# Side-chain swaps in a minibinder against a small secreted fungal protein

Target, a small secreted protein from leotiomyceta: MQLSALLSTIALVASTAAAAPAGQVSMMAAGQEWTIEQLQRKCDNKDSVCDWTFSVNTHEPNVKPTACKLTVKGAGSTVASRSNGGPVNCGPYTVTSGWSGHFGDGQGFTVLSVVDNKKHLIVWPGYTDKQVEGGEVVTPDQSYTPTSLKL

Starting minibinder, 64 residues: MIELAIKIHQIAGQVAIDNVNKVSEKEAKKEFRKVLKKKGLESYFENYKDVFDQLWKKFKKMYQ

Backbone model:
């Protein structure tokens, strides 16, 4: 776990989510932050399949969040929780995931990519293994400012 | 096409998260080019190296 980096990143992401406390709706609407809601990862007992579930909330008026599911399978000697996933489509989005263990045992993490296929916008949500390994919903929900997908 | 752009962004992101705070950006960018080459996409390196630079800075900030 990159404790200081993840705490800074989580605080930056959580600050982005929490940085919309009093003026949340207006600031999020202006900056068009996306919130990844109710994220969880559930793996089977053999770690051969992990399902990531979450909703993408762009905070656009009259647009309900889009529910997404990404199934990641293990390959060879690599278990699903340490494997990469996608691409898969969910509504207007394309989702992938990439796992990294370069910080050592117990410090693995996953970065998702979520692309709006029409607007060509992308976010890179990040979650540590410790955040997701219990199968519980990650709280609070994390928010991200999208950037342009280069075509 | 957008599918190719997504793939190259995923490659850039995966290389960046695999190497941030472990090796120099120069070394990681060489790995990005190497992965592109393995997938037949080396010709896109010059056009997308700035995307790699932006992701590197982003992830370094996240994990410092």
């Amino acid at each position: 776990m990159q404790l200081s980096a993840l705490l800074s990143t989580i605080a930056l992401v959580a600050s982005t989510a929490a940085a919309a406390p009093a003026g949340q709706v207006s600031m999020m609407a202006a900056g068009q932050e996306w919130t990844i809601e109710q994220l969880q990862r559930k793996c089977d007992n053999k770690d051969s399949v992990c399902d990531w579930t979450f909703s993408v909330n762009t905070h656009e008026p009259n647009v309900k969040p889009t529910a997404c599911k990404l199934t990641v399978k293990g390959a060879g000697s690599t278990v699903a929780s340490r494997s990469n996933g996608g691409p898969v489509n969910c509504g207007p989005y394309t989702v992938t995931s990439g796992w990294s263990g370069h910080f050592g045992d117990g410090q693995g993490f996953t970065v998702l990519s979520v692309v709006d296929n029409k607007k060509h916008l992308i976010v890179w949500p990040g979650y540590t293994d410790k955040q997701v390994e219990g199968g519980e919903v990650v709280t609070p929900d994390q928010s991200y400012t999208p950037t342009s997908l280069k075509l | 096409m957008i599918e190719l752009a997504i793939k190259i962004h995923q490659i850039a992101g995966q290389v960046a998260i695999d190497n941030v705070n472990k090796v120099s950006e120069k070394e990681a960018k060489k790995e990005f080019r190497k992965v592109l080459k393995k997938k037949g996409l080396e010709s896109y390196f010059e056009n997308y190296k700035d995307v790699f630079d932006q992701l590197w800075k982003k992830f370094k900030k996240m994990y410092q």

The site spans target strands bearing Thr94, Phe109, Val111 and Val115, and loops bearing His102, Phe103, Trp124 and Lys150. The binder meets it mainly through helices 1 and 3. All structures and effects described here are computed predictions, not measurements, and real binding may differ.

Each trial modifies the incumbent, the best design so far, and is compared with it.

## Trial 1: Positions 22 and 55

Binder lysine 22, in a loop against target His102, changes to arginine, and leucine 55, on helix 3 against target Trp124, to valine. The predicted result is enhanced binding, and both swaps are carried forward. Each residue keeps its partner, so the contacts do not explain the gain.

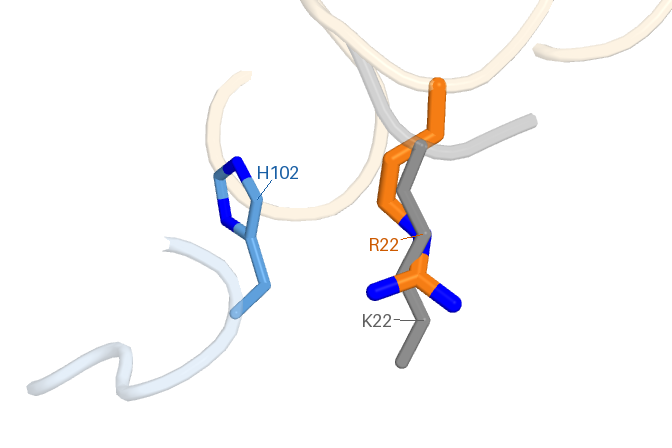
Lysine 22 to arginine beside target His102, with the old side chain gray, the new one orange and the target blue. Here and below, any dashes link polar atoms that lie close in one sampled model; the text follows the consensus of the predictions, so the two can differ.

## Trial 2: Positions 17 and 59

The binder swaps are isoleucine 17 to phenylalanine and phenylalanine 59 to tyrosine. Ile17, on helix 1, touches target Phe109 and Val111 and bonds through its backbone to His102; Phe59, on helix 3, touches target Val111 and Trp124. Predicted binding is down against the incumbent, which stays. Phe17 meets target Ser100 and Phe109, while Tyr59 only grazes the former partners. Poorer packing at either position could be responsible.

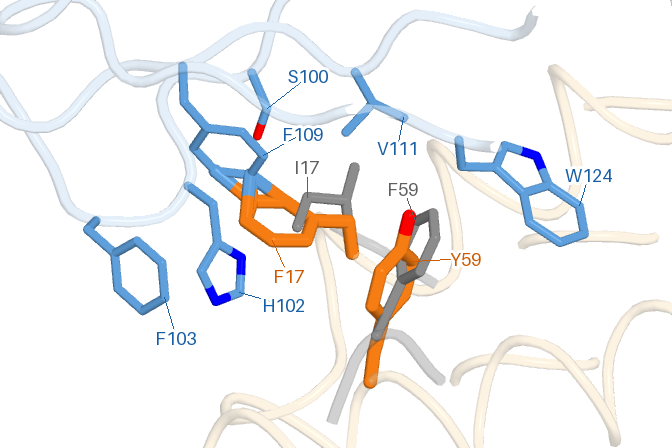
Isoleucine 17 to phenylalanine and phenylalanine 59 to tyrosine, near target Phe109, Val111 and Trp124.

## Trial 3: Positions 59 and 62

Phenylalanine 59 to tyrosine is now paired with methionine 62 to arginine. Binder Phe59 lies against target Val111 and Trp124, and Met62 brushes target Tyr144. The modelled hold tightens, making this the incumbent. Tyr59 hydrogen-bonds to the target's Trp124 backbone, Arg62 bonds to target Gln142 and the Ser143 backbone, and both rest against Tyr144. These added polar links probably help, though neither swap is isolated.

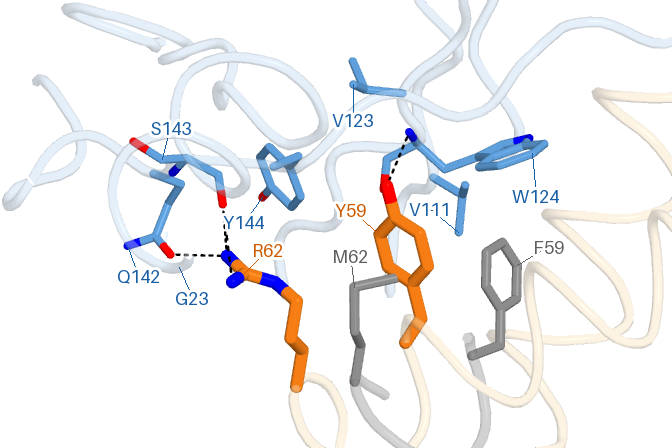
Phenylalanine 59 to tyrosine and methionine 62 to arginine, near target Trp124, Gln142, Ser143 and Tyr144.

## Trial 4: Position 9

Binder histidine 9 changes to tyrosine. On helix 1, the histidine sits among target Ile122, Trp124, Leu149 and Lys150, bonding to the Lys150 backbone. The variant is predicted to bind far more loosely and is dropped. It has no reliable placement; the larger ring plausibly overfills this pocket.

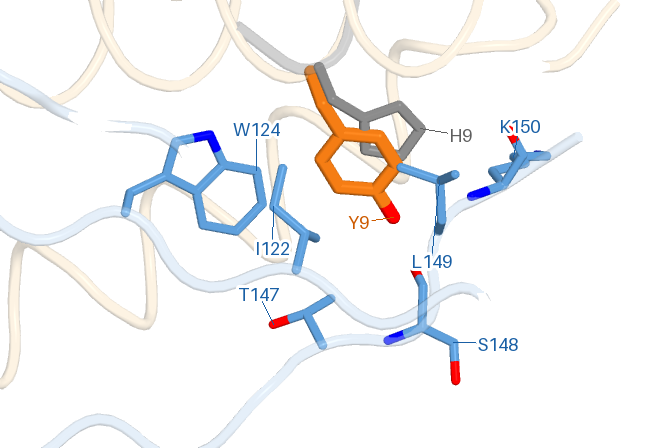
Histidine 9 to tyrosine, overlaid on the earlier pose, among target Ile122, Trp124, Leu149 and Lys150.

## Trial 5: Position 22

Binder arginine 22, now against target Phe103, changes to tryptophan. Severe impairment is predicted, and the incumbent stands. The bound arrangement is uncertain, but this loop position may suit a flexible, charged chain better than a rigid, bulky ring.

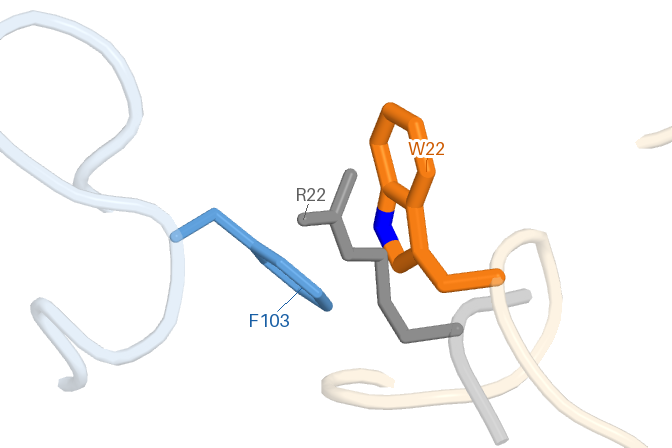
Arginine 22 to tryptophan beside target Phe103.

## Trial 6: Position 62

Binder arginine 62, which engages target Gln142, Ser143 and Tyr144, changes to aspartate. Computed binding falls far below the incumbent's. Asp62 merely brushes target Ile10, and binder Lys58 loses its bond to target Thr147. A short acid probably cannot replace arginine's reach or hydrogen-bond donors.

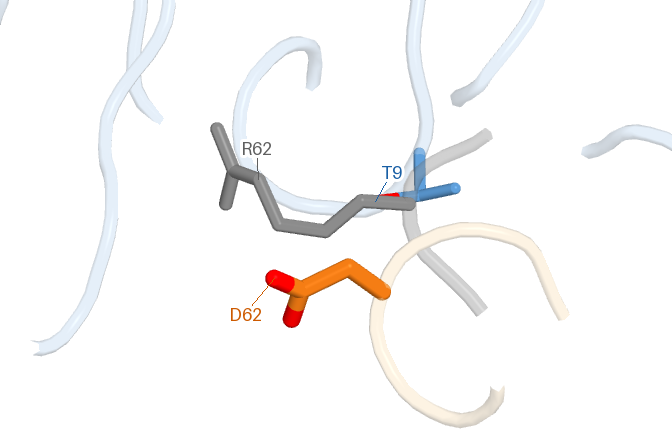
Arginine 62 to aspartate near target Thr9, with the old binder overlaid on the new pose.

## Trial 7: Positions 6 and 63

The binder swaps are isoleucine 6 to alanine and tyrosine 63 to isoleucine. Ile6 touches target Thr94 and Val115; Tyr63 touches target Phe109 and bonds to the Trp124 and Gly126 backbones. The predicted hold loosens greatly, and neither swap is kept. No dependable complex emerges. Lost nonpolar bulk, a lost hydroxyl or both may be the cause.

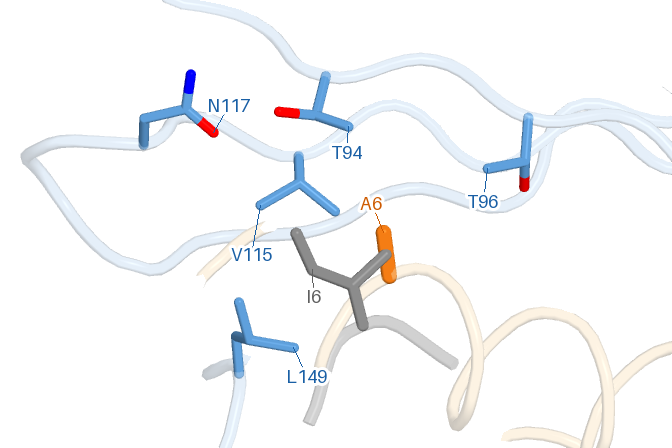
Isoleucine 6 to alanine near target Thr94 and Val115.

## Trial 8: Position 24

Binder serine 24, a loop residue without lasting target contact, changes to proline. The variant is expected to bind more tightly and becomes the incumbent. Pro24 also stays clear of the target, while binder Gln10 gains contact with target Ser97. Proline may act indirectly by stiffening the loop.

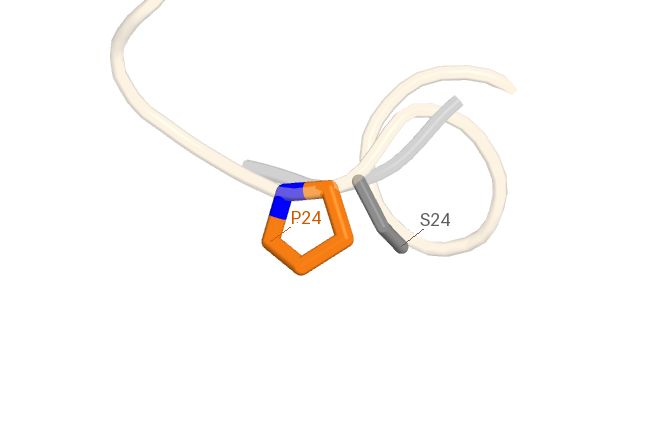
Serine 24 to proline, with no target residue near enough to show.

## Trial 9: Positions 22 and 59

Binder arginine 22 and tyrosine 59 both change to valine. Arg22 touches target Phe103, and Tyr59 engages target Trp124 and Tyr144. A large impairment follows in the prediction, so both swaps are discarded. The binder cannot be placed with confidence. Valine is likely too short for one or both roles, and its side chain cannot hydrogen-bond.

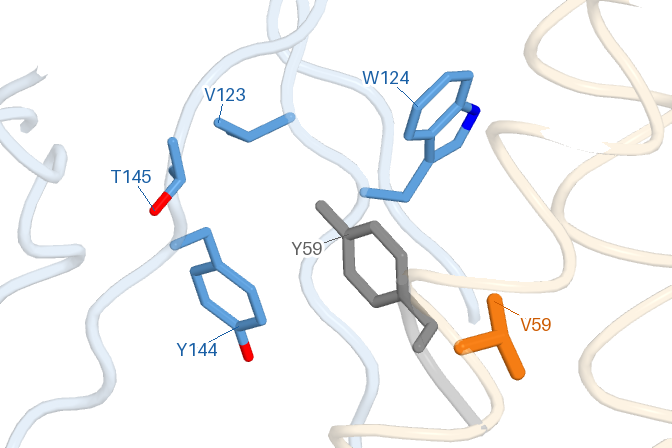
Tyrosine 59 to valine, overlaid on the earlier pose, near target Trp124 and Tyr144.

## Trial 10: Positions 48 and 59

Binder tyrosines 48 and 59, which bond from helix 3 to the target backbone at Lys150 and Trp124 respectively, both change to phenylalanine. Predicted binding is sharply down, leaving the incumbent in place. The new contacts are unresolved. Since only the hydroxyls are removed, at least one of their bonds appears important.

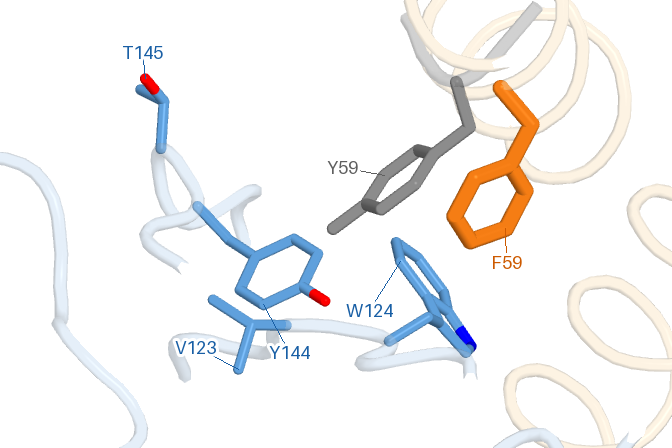
Tyrosine 59 to phenylalanine, overlaid on the earlier pose, near target Trp124 and Tyr144.

## Trial 11: Position 17

Binder isoleucine 17, now against target Phe109, Val111 and Trp124, changes to phenylalanine alone. The modelled hold loosens, and isoleucine stays. The ring trades Trp124 for target Gly126, and binder Tyr59 loses target Tyr144. Together with trial 2, this suggests that the hydrophobic patch prefers a compact, branched side chain.

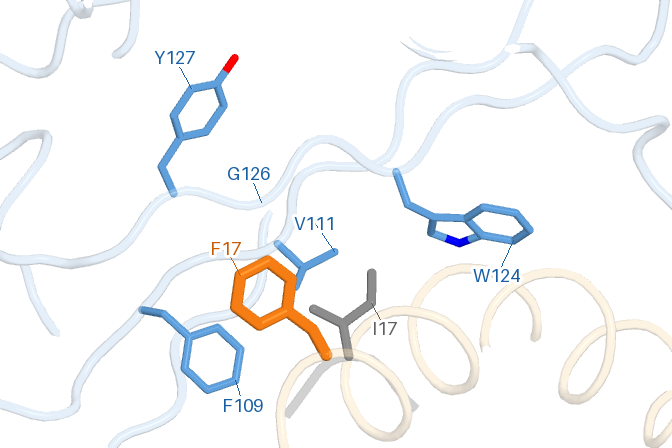
Isoleucine 17 to phenylalanine among target Phe109, Val111, Trp124 and Gly126.

## Trial 12: Position 54

Binder glutamine 54, which grazes target Thr147 from helix 3, changes to arginine. The variant is predicted to bind much more loosely and is set aside. Arg54 only skims target Thr147 and Ser148, and binder Tyr63 loses target Phe109. These modest changes do not readily explain so large an effect.

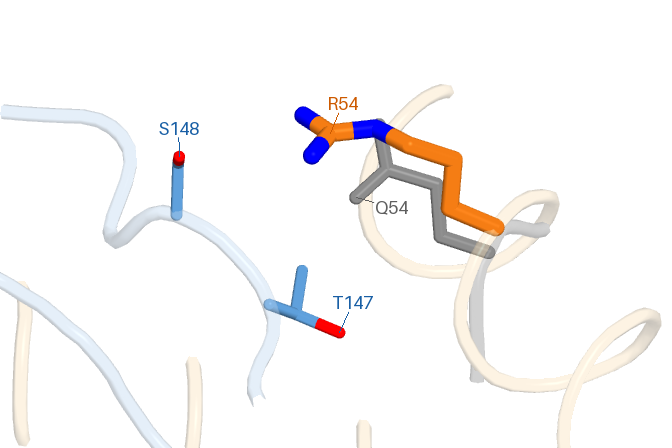
Glutamine 54 to arginine beside target Thr147 and Ser148.

## Trial 13: Positions 58 and 62

The binder swaps are lysine 58 to leucine and arginine 62 to isoleucine. Lys58 hydrogen-bonds to target Thr145, Pro146 and Thr147, and Arg62 to target Gln142 and Ser143. The computed consequence is strong impairment, and the incumbent remains. The binder shifts, bringing Leu58 to target Gly126 and Ile62 to target Thr128. Without these donors, helix 3 probably loses its anchorage.

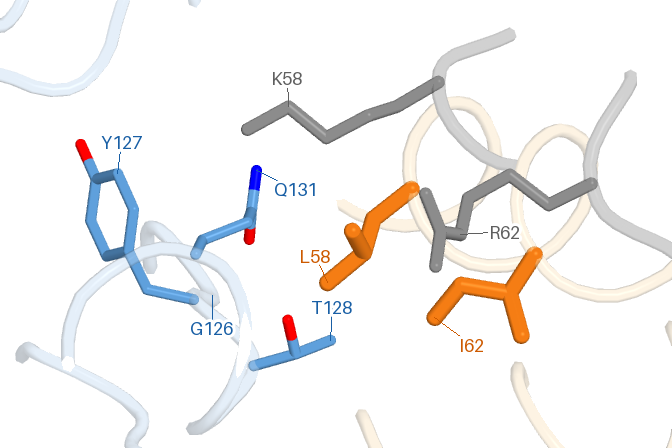
Lysine 58 to leucine and arginine 62 to isoleucine near target Gly126 and Thr128, with the old binder overlaid on the new pose.

## Trial 14: Positions 6 and 63

Binder isoleucine 6, against target Thr94 and Val115, changes to lysine, and tyrosine 63, engaging target Phe109, Trp124 and Gly126, to asparagine. Expected binding drops far below the incumbent's. The binder moves: Lys6 bonds to target Thr94 and Asn117, but Asn63 finds no stable partner. The new bonds apparently fail to offset lost packing, though either swap could be responsible.

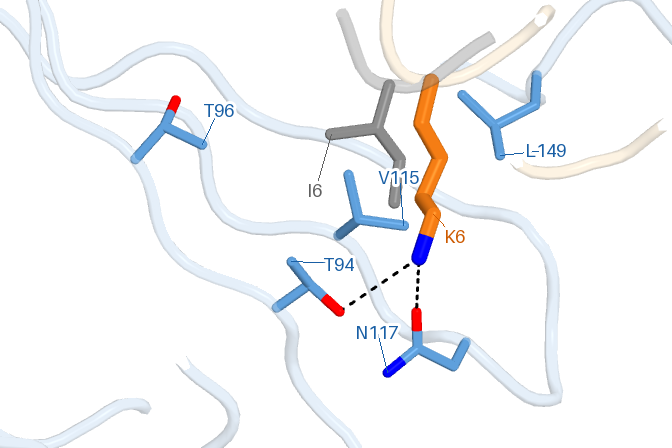
Isoleucine 6 to lysine near target Thr94, Val115 and Asn117.

## Trial 15: Position 18

Binder aspartate 18, which bonds from helix 1 to target Ser100, changes to tyrosine. The predicted hold tightens, and the swap joins the incumbent. Tyr18 lies against target Ser100 through Phe103 and Phe109, and bonds to the backbones of His102, Phe103 and Gln107. Tyrosine likely suits this loop because its ring meets aromatic neighbours while its hydroxyl reaches the backbone.

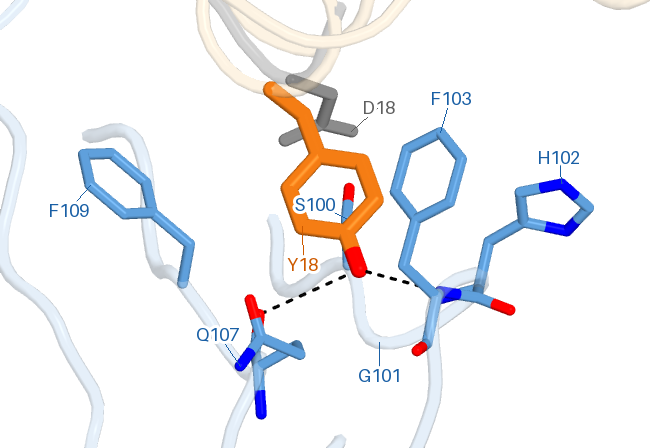
Aspartate 18 to tyrosine among target Ser100, His102, Phe103, Gln107 and Phe109.

## Trial 16: Positions 17 and 47

The binder swaps are isoleucine 17 to lysine and asparagine 47 to glutamate. Ile17 covers target Phe109, Val111 and Trp124; Asn47 bonds to target Lys150. The variant is modelled as binding far more loosely and is not kept. Its position is unresolved. Burying a charge in the hydrophobic patch is a plausible cost, but Glu47 may also contribute.

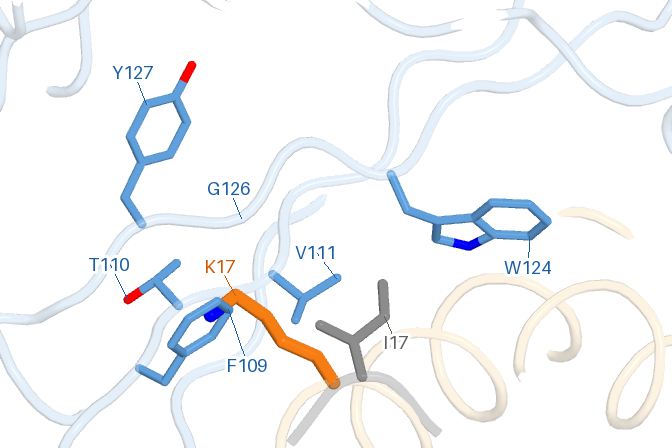
Isoleucine 17 to lysine, overlaid on the earlier pose, near target Phe109, Val111 and Trp124.

## Trial 17: Position 48

Binder tyrosine 48, which lies along target Lys150 and bonds to its backbone, changes to leucine. Major impairment is predicted, so tyrosine stays. Leu48 makes no persistent contact, and binder Ile2 and Ala5 lose target Leu151. The tyrosine seems to secure the target's C-terminal tail.

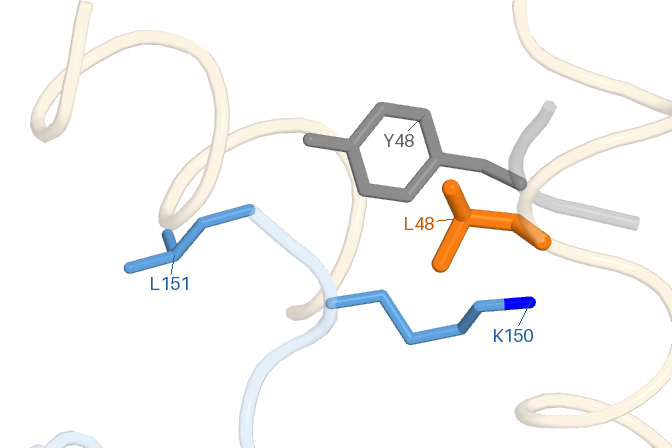
Tyrosine 48 to leucine beside target Lys150 and Leu151.

## Trial 18: Position 62

Binder arginine 62, touching target Tyr144 and bonding to the Ser143 backbone, reverts to methionine. Predicted binding is steeply down, and arginine is retained. No trustworthy pose results. Methionine is long but its side chain donates no hydrogen bond, which suggests, alongside trial 6, that arginine's charged tip matters.

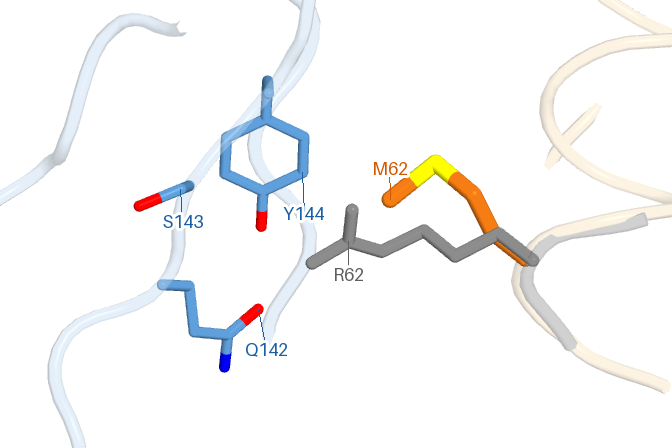
Arginine 62 to methionine, overlaid on the earlier pose, near target Gln142, Ser143 and Tyr144.

## The resulting design and the target's preferences

The best design comes from trial 15: MIELAIKIHQIAGQVAIYNVNRVPEKEAKKEFRKVLKKKGLESYFENYKDVFDQVWKKYKKRYQ

It carries Tyr18, Arg22, Pro24, Val55, Tyr59 and Arg62. Its interface is modelled with confidence, and its predicted binding is far better than the starting design's.

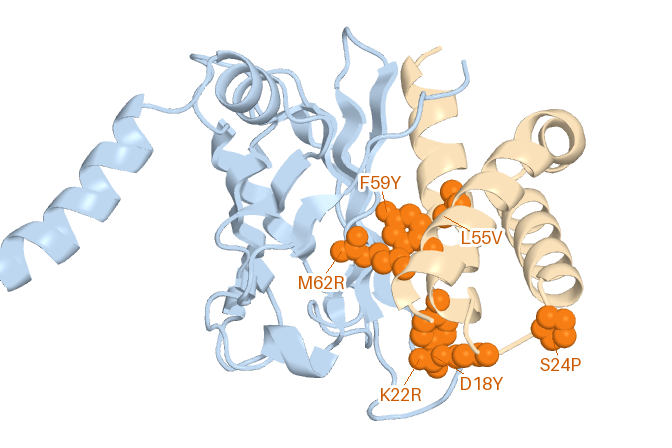
The final complex, with the target pale blue, the binder pale orange and the changed side chains as orange spheres.

On binder helix 1, the predictions favor close fit: histidine at 9 beside target Trp124, a compact hydrophobic residue at 17 over target Phe109 and Val111, and tyrosine at 18 against the target's His102 loop. In the binder loop that follows, they favor proline at 24 and accommodate a flexible, basic residue at 22.

On helix 3, they favor side chains that reach the target's backbone with hydrogen bonds, most clearly Tyr48 to target Lys150 and Arg62 to target Ser143. Support for binder Lys58, Tyr59 and Tyr63, as for Ile6 on helix 1, comes only from paired swaps.

The predictions argue against larger rings at binder positions 9, 17 and 22, arginine at 54, leucine at 48, and acidic or nonpolar replacements at 62. Overall, they favor a binder that covers the hydrophobic surface around target Trp124 without crowding it and hydrogen-bonds to the surrounding backbone.